# Mutations in a minibinder against an FtsQ/DivIB domain protein

The target was a cell division protein containing an FtsQ/DivIB C-terminal domain, from unclassified Desulfuromonadales.

Target sequence: MLDAGDRLDYPLISGIDRQLLLDQPEQARELLLGALGLLSELAQRRVFGLDQVSELRVTPQEGITLYTYRGGVPVRFGQNGYRTKLDRLERIYRELQPRLAAIDYIDLNVVERVIVKLESHRNRGRG

Starting binder sequence: MEKFFFKKKIDDLDIYFKIYENPKELFAYIKDKDLKIYIRIRYENPEEVKEIIKFFEEIIKEYLR

Computed backbone of the complex, before any changes:
Amino acid sequence: MLDAGDRLDYPLISGIDRQLLLDQPEQARELLLGALGLLSELAQRRVFGLDQVSELRVTPQEGITLYTYRGGVPVRFGQNGYRTKLDRLERIYRELQPRLAAIDYIDLNVVERVIVKLESHRNRGRG
Amino acid sequence: MEKFFFKKKIDDLDIYFKIYENPKELFAYIKDKDLKIYIRIRYENPEEVKEIIKFFEEIIKEYLR
């Protein structure tokens, strides 16, 4: 029924540190709950919602990095403040969406702004 | 290459587990009306699988509360 390769129907959570989960489950728990909370928040959003998300990569060092479904653009959320960061992203996302292929990354893990890095070392399309 | 599949129900949520041997990966699939996700974790020893499954069950139960 469900398959590991079925990416069109479900976003993927990845990057979870096996060793952290087994050795320090409370820290791994907080990371996973954060990712699930972000997905729950995305499920309520209209401008940048679940249909825009391919993957959440979750690590203790970087926190959450979200990859867009179209273009595979990394969006850095960091360790906290996901609602506020989503609010900031949504304010500009309609202008960014048609240009995702030209964007190298979006960094929301900065104080009160959004950094959009345009592609400077050609990020080849995948196909 | 060995693959195990089973389902667990936590409250009103079905969680599906697939456990692979090559590569050693565990997938937890959560299929809810408003939340559909895959969670992937690499494991090294078969004994870890039980711990990982318990961890996911506890997290999902807390999340749904």
């Amino acid at each position: 029924m469900l398959d590991a390769g079925d990416r069109l129907d479900y976003p993927l959570i990845s990057g979870i540190d096996r060793q952290l989960l087994l050795d320090q489950p409370e820290q791994a728990r907080e990371l996973l709950l954060g990712a699930l909370g972000l997905l729950s928040e995305l499920a309520q959003r209209r401008v940048f919602g679940l249909d825009q998300v391919s993957e959440l990569r979750v690590t203790p060092q970087e926190g959450i990095t979200l990859y867009t479904y179209r273009g595979g653009v990394p969006v850095r959320f960091g360790q906290n403040g996901y609602r506020t960061k989503l609010d900031r992203l949504e304010r500009i996302y309609r202008e960014l969406q048609p240009r995702l292929a030209a964007i190298d990354y979006i960094d929301l893990n900065v104080v009160e702004r959004v950094i959009v890095k345009l592609e400077s070392h050609r990020n080849r399309g995948r196909g | 290459m060995e693959k195990f599949f089973f389902k667990k129900k936590i409250d009103d949520l079905d969680i599906y587990f697939k456990i692979y041997e090559n590569p050693k990966e565990l997938f937890a699939y959560i299929k809810d009306k408003d939340l559909k996700i895959y969670i992937r974790i690499r494991y090294e020893n078969p004994e870890e699988v039980k711990e990982i499954i318990k961890f996911f069950e506890e997290i999902i139960k807390e999340y749904l509360r």

All structures and changes in binding described here were predicted by computation, and none was measured.

## Valine in place of Arg42

Valine in place of the binder's Arg42 was predicted to be tolerated, and the starting design remained the parent, the sequence on which further mutations were made. Both side chains, on the fourth strand, only grazed the target's Arg18, so there was little interaction to lose.

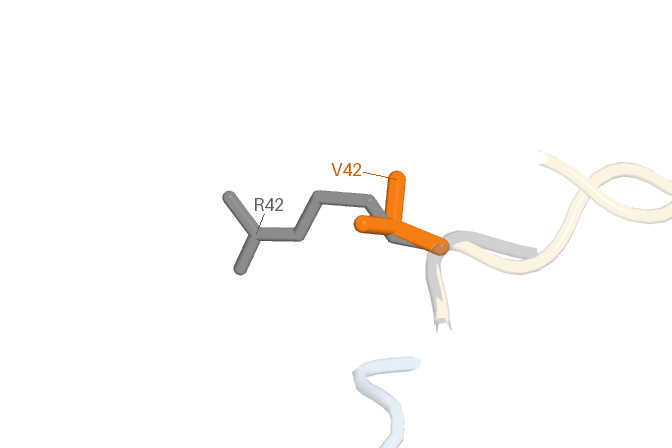
Valine in place of Arg42, with no target residue near enough to draw; in close-ups the old side chain is gray, the new one orange and target residues blue. Here and below, any dashes link polar atoms that lie close in one sampled model; the text follows the consensus of the predictions, so the two can differ.

## Leucine in place of Ile39

With leucine in place of Ile39, the design scored level with the parent and was set aside. Isoleucine packed from the fourth strand against the target's Ile13 and Leu32, whereas leucine reached only Ile13. The binder's Ile37 gained contact with the target's Leu36, which may have compensated.

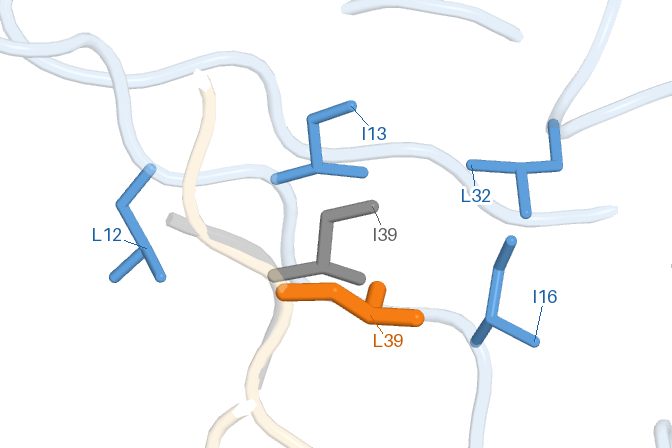
Leucine in place of Ile39, beside the target's Leu12, Ile13, Ile16 and Leu32.

## Valine in place of Ile41

Valine in place of Ile41 was predicted to be harmless, and the parent stood. The smaller residue kept this strand position's contacts with the target's Ile16 and Arg18 and added Leu21. Either compact, branched side chain apparently fitted.

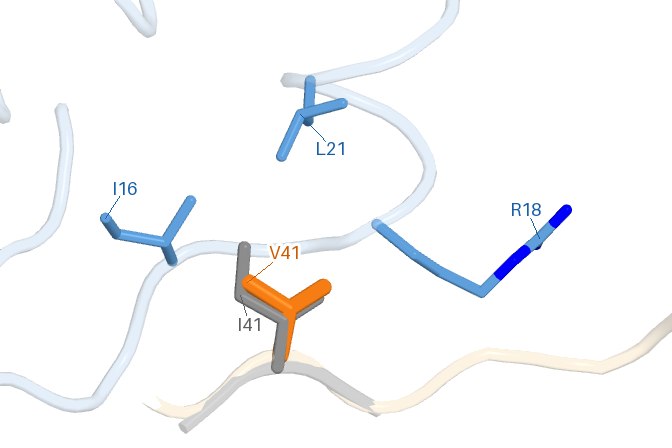
Valine in place of Ile41, beside the target's Ile16, Arg18 and Leu21.

## Valine in place of Ile59

The modelled interface improved greatly with valine in place of Ile59, and this design became the parent. Both residues packed from the binder's helix against the target's Arg29, Leu32 and Leu33. Elsewhere, the binder's Phe5 gained the target's Met1 and its Ile37 gained the target's Ile13, while its Arg40 lost backbone pairing with Ile13. A shorter side chain may have let the helix settle differently, but the contacts did not explain so large a gain.

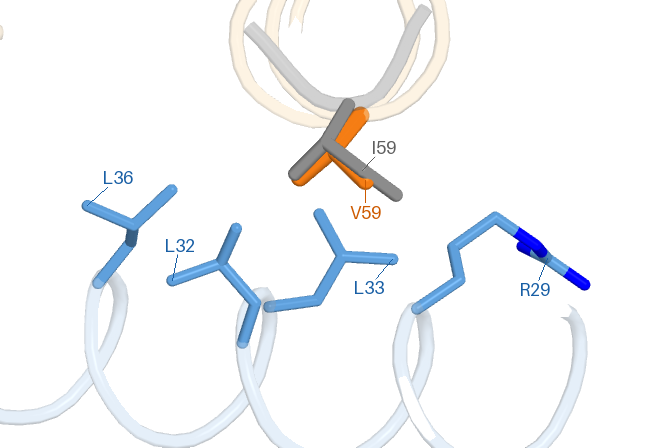
Valine in place of Ile59, beside the target's Arg29, Leu32, Leu33 and Leu36.

## Phenylalanine in place of Tyr63

Phenylalanine in place of Tyr63 left predicted binding about the same and was not kept. Either ring, at the end of the helix, lay against the target's Leu36. The tyrosine's hydrogen bonds in the starting design were already absent from the parent, so its hydroxyl seemed dispensable.

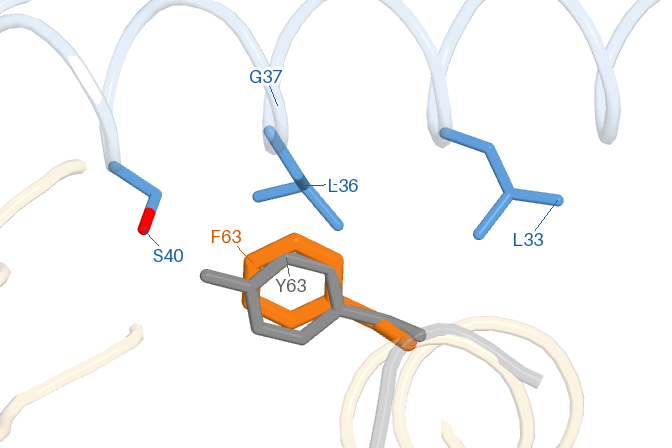
Phenylalanine in place of Tyr63, beside the target's Leu33, Leu36, Gly37 and Ser40.

## Tyrosine in place of Leu35, leucine in place of Ile37

Tyrosine in place of Leu35, together with leucine in place of Ile37, scored alongside the parent, which was retained. From its loop, the tyrosine extended beyond the target's Leu39 to Leu36, Ser40 and Leu50. The new leucine, on the fourth strand, kept the target's Ile13 and Leu39 but lost Pro11. Wider coverage thus brought no net benefit.

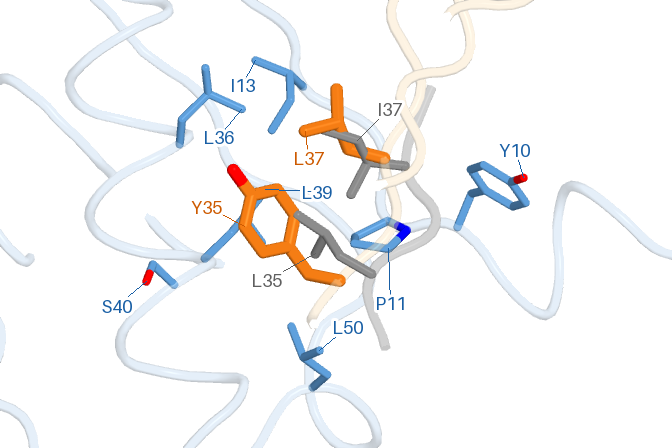
Tyrosine in place of Leu35 and leucine in place of Ile37, near the target's Pro11, Ile13, Leu36, Leu39, Ser40 and Leu50.

## Tryptophan in place of Ile41

Tryptophan in place of Ile41 was predicted to impair binding and was discarded. Isoleucine had packed against the target's Arg18 and Leu21, but the indole only brushed Ile16 and Leu21. The binder's Glu51 also lost the target's Leu22. Since valine had been tolerated, the ring was probably too bulky for this site.

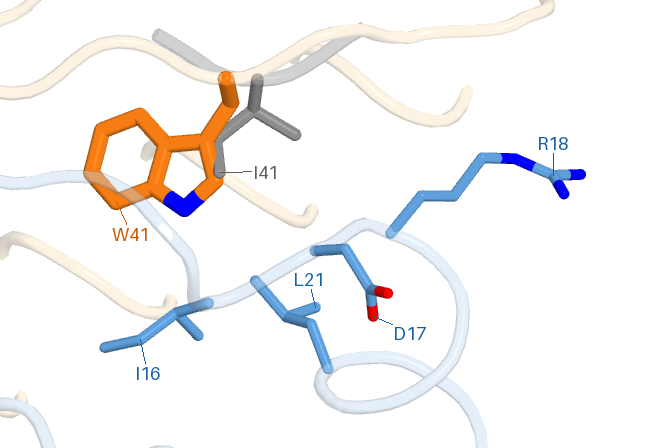
Tryptophan in place of Ile41, beside the target's Ile16, Asp17, Arg18 and Leu21.

## Tyrosine in place of Leu35, tryptophan in place of Phe55

The combination of tyrosine in place of Leu35 and tryptophan in place of Phe55 was predicted to be tolerated, without displacing the parent. This time the tyrosine exchanged the target's Leu39 for Leu50. On the helix, tryptophan kept phenylalanine's contacts with the target's Leu21, Ala28, Arg29 and Leu32, added Ile16 and Pro25, and hydrogen-bonded to the Pro25 backbone. There was apparently room for a larger ring, though the pair offered no advantage.

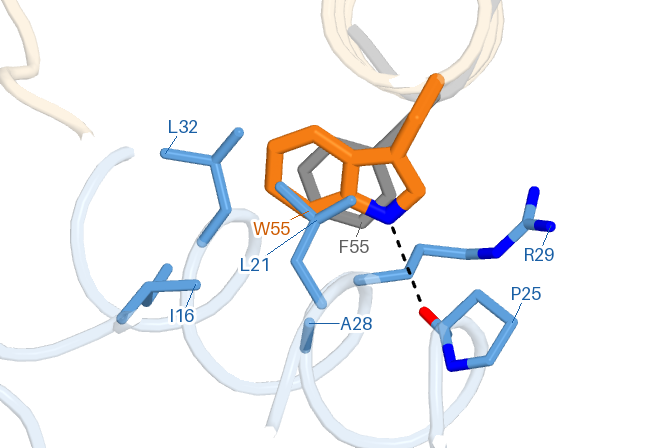
Tryptophan in place of Phe55, among the target's Ile16, Leu21, Pro25, Ala28, Arg29 and Leu32.

## Glycine in place of Ile37

Glycine in place of Ile37 was predicted to improve binding and was carried forward. Isoleucine had packed against the target's Pro11, Ile13 and Leu39, whereas glycine made only glancing contact with Tyr10, Pro11 and Leu39. On the binder's helix, Glu62 gained a salt bridge to the target's Arg29 and Tyr63 reached the target's Leu33. Both contacts had also appeared without any benefit, so they were an incomplete explanation. Removing the side chain may have eased crowding.

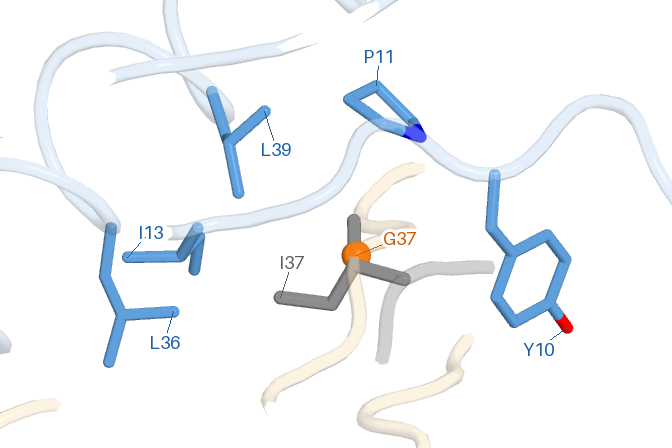
Glycine in place of Ile37, near the target's Tyr10, Pro11, Ile13, Leu36 and Leu39.

## Glutamate in place of Tyr16, arginine in place of Lys31, phenylalanine in place of Tyr63

A design with glutamate in place of Tyr16, arginine in place of Lys31 and phenylalanine in place of Tyr63 scored above the parent and succeeded it. On the second strand, where tyrosine had no steady partner, glutamate formed a salt bridge with the target's Arg7. On the third, arginine kept lysine's packing against the target's Tyr10 and added a hydrogen bond to it. Phenylalanine retained the target's Leu33 and Leu36 but gave up a hydrogen bond to Ser40.

The binder's Lys36 also paired with the target's Asp9. The new polar interactions with this loop were a plausible source of the gain, especially as Phe63 alone had been neutral in an earlier parent, but no single mutation could be credited.

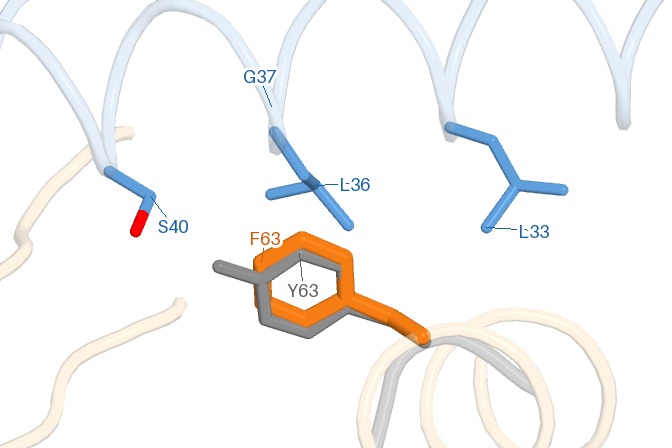
Phenylalanine in place of Tyr63, beside the target's Leu33, Leu36, Gly37 and Ser40.

## Glutamine in place of Tyr38

Glutamine in place of Tyr38 was predicted to be harmless but was not adopted. This fourth-strand position kept its backbone hydrogen bonds to the target's Pro11 and Ile13, and its packing on Tyr10 and Leu12. Glutamine lost the packing on Pro11 while bonding to the backbone of the target's Arg7 and Tyr10. The preserved strand pairing may have mattered more than the ring.

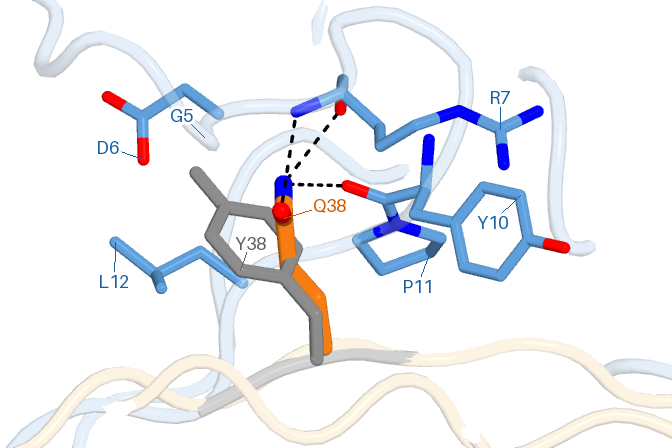
Glutamine in place of Tyr38, beside the target's Arg7, Tyr10, Pro11 and Leu12.

## Proline in place of Glu48

With proline in place of Glu48, the modelled interface deteriorated sharply, and the mutation was dropped. Near the start of the helix, glutamate had formed a salt bridge with the target's Arg18 and packed against both Arg18 and Leu22. Proline kept only the packing on Arg18, and new backbone bonds from the binder's Arg40 and Arg42 did not make up for the change. The missing charge was a likely cause, though proline may also have disturbed the helix.

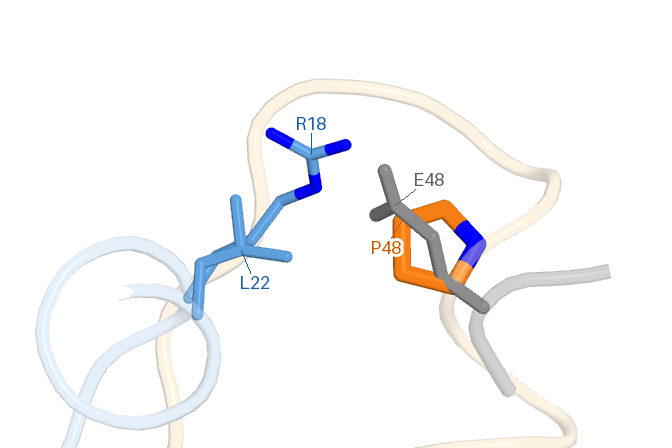
Proline in place of Glu48, beside the target's Arg18 and Leu22.

## Lysine in place of Arg42

Lysine in place of Arg42 made no appreciable difference to predicted binding, so arginine stayed. Like valine before it, lysine hardly met the target's Arg18, consistent with a peripheral position.

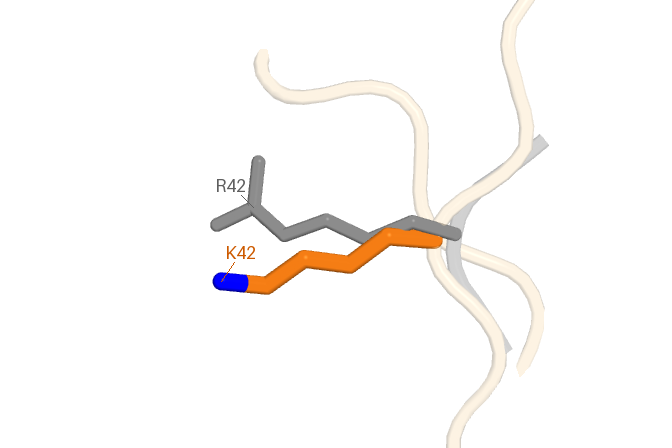
Lysine in place of Arg42, with no target residue near enough to draw.

## Leucine in place of Tyr29, tyrosine in place of Glu51, methionine in place of Phe55

Leucine in place of Tyr29, tyrosine in place of Glu51 and methionine in place of Phe55 were together predicted to be tolerated, leaving the parent unchanged. On the third strand, leucine lost tyrosine's hydrogen bonds to the backbone of the target's Ala4 and Gly5, and its packing on Gly5, Arg7 and Tyr10. Tyr51 touched the target's Leu22, as glutamate had. Methionine kept the target's Leu21 and Arg29, trading Ala28 and Leu32 for Pro25. New packing elsewhere, including the binder's Ile60 against the target's Leu36, may have offset the losses.

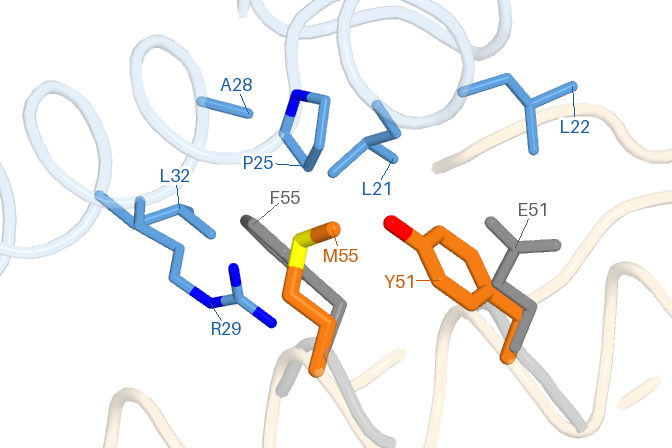
Tyrosine in place of Glu51 and methionine in place of Phe55, near the target's Leu21, Leu22, Pro25, Ala28, Arg29 and Leu32.

## Phenylalanine in place of Leu13, glutamate in place of Asp14

Phenylalanine in place of Leu13, paired with glutamate in place of Asp14, was predicted to be advantageous and gave a new parent. Neither second-strand position touched the target steadily, before or after. The binder's Tyr20 gained packing on the target's Ala4 and Gly5, although its Glu25 came close to the target's like-charged Asp3. The effect was presumably indirect, and the contacts left it unexplained.

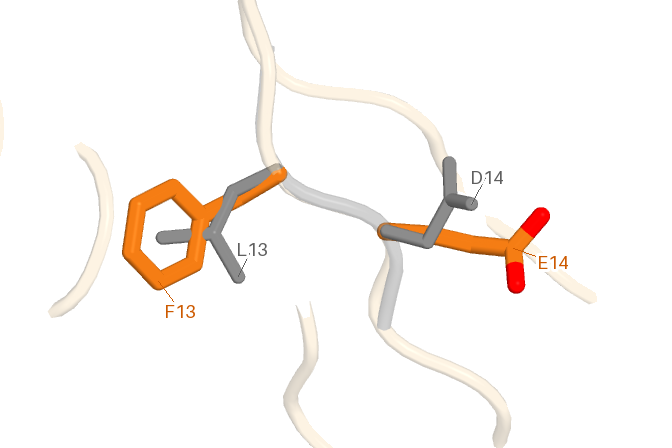
Phenylalanine in place of Leu13 and glutamate in place of Asp14, with no target residue near enough to draw.

## Lysine in place of Arg42, in the new parent

Lysine in place of Arg42 again scored level with the parent and was not retained. Both cations merely skimmed the target's Asp3 and Arg18, and neither formed a salt bridge with the aspartate.

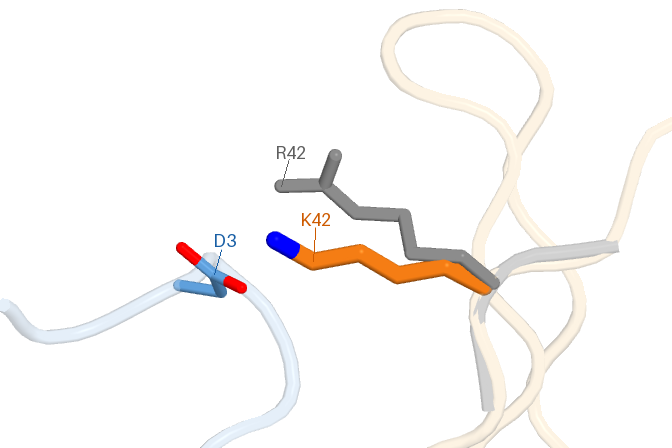
Lysine in place of Arg42, near the target's Asp3.

## Proline in place of Glu48, aspartate in place of Glu51

Proline in place of Glu48, with aspartate in place of Glu51, was predicted to be highly damaging, and the parent was kept. Proline again removed the salt bridge to the target's Arg18 and the contact with Leu22. The shorter aspartate also lost Leu22 and found no steady partner. Proline alone had caused a large decline in an earlier parent, so it was probably the main cause here.

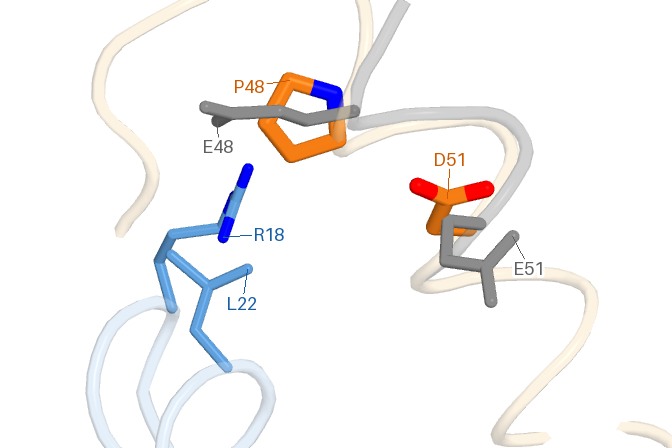
Proline in place of Glu48 and aspartate in place of Glu51, beside the target's Arg18 and Leu22.

## What the predictions favored

The best design carried Phe13, Glu14, Glu16, Arg31, Gly37, Val59 and Phe63. It scored far above the starting design, and its interface was predicted with confidence.

Final binder sequence: MEKFFFKKKIDDFEIEFKIYENPKELFAYIRDKDLKGYIRIRYENPEEVKEIIKFFEEVIKEFLR

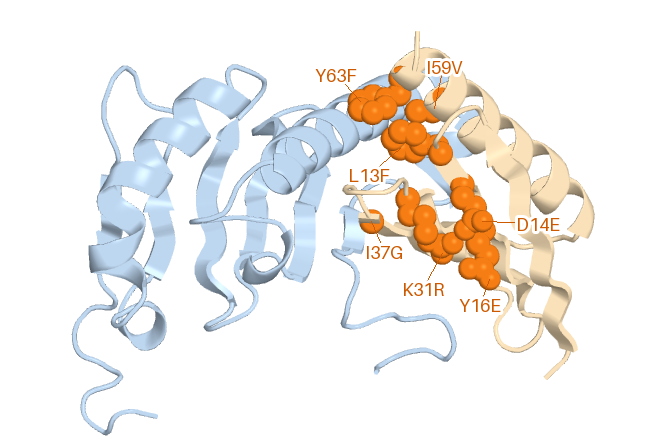
The final complex, with the target pale blue, the binder pale orange and side chains that differ from the start shown as orange spheres.

The predictions favored a binder that paired a strand with the target's backbone at Pro11 and Ile13, through position 38, and laid nonpolar side chains along the target's Leu21, Leu32, Leu33 and Leu36. On the binder's helix, these came from phenylalanine at 55 and 56, valine rather than isoleucine at 59, and an aromatic ring at 63. The fourth strand was best served by glycine at 37, an aliphatic residue at 39 and a compact, branched one at 41.

Around this core, the models favored glutamate at 48 to meet the target's Arg18. Polar partners for the target's Arg7 and Tyr10, at binder positions 16 and 31, helped as part of a combination, although the Arg7 salt bridge did not persist in the final model. Position 42 accepted every replacement tried, and extra bulk at 35 and 55 went unrewarded. The choices to avoid were tryptophan at 41 and, above all, proline at 48.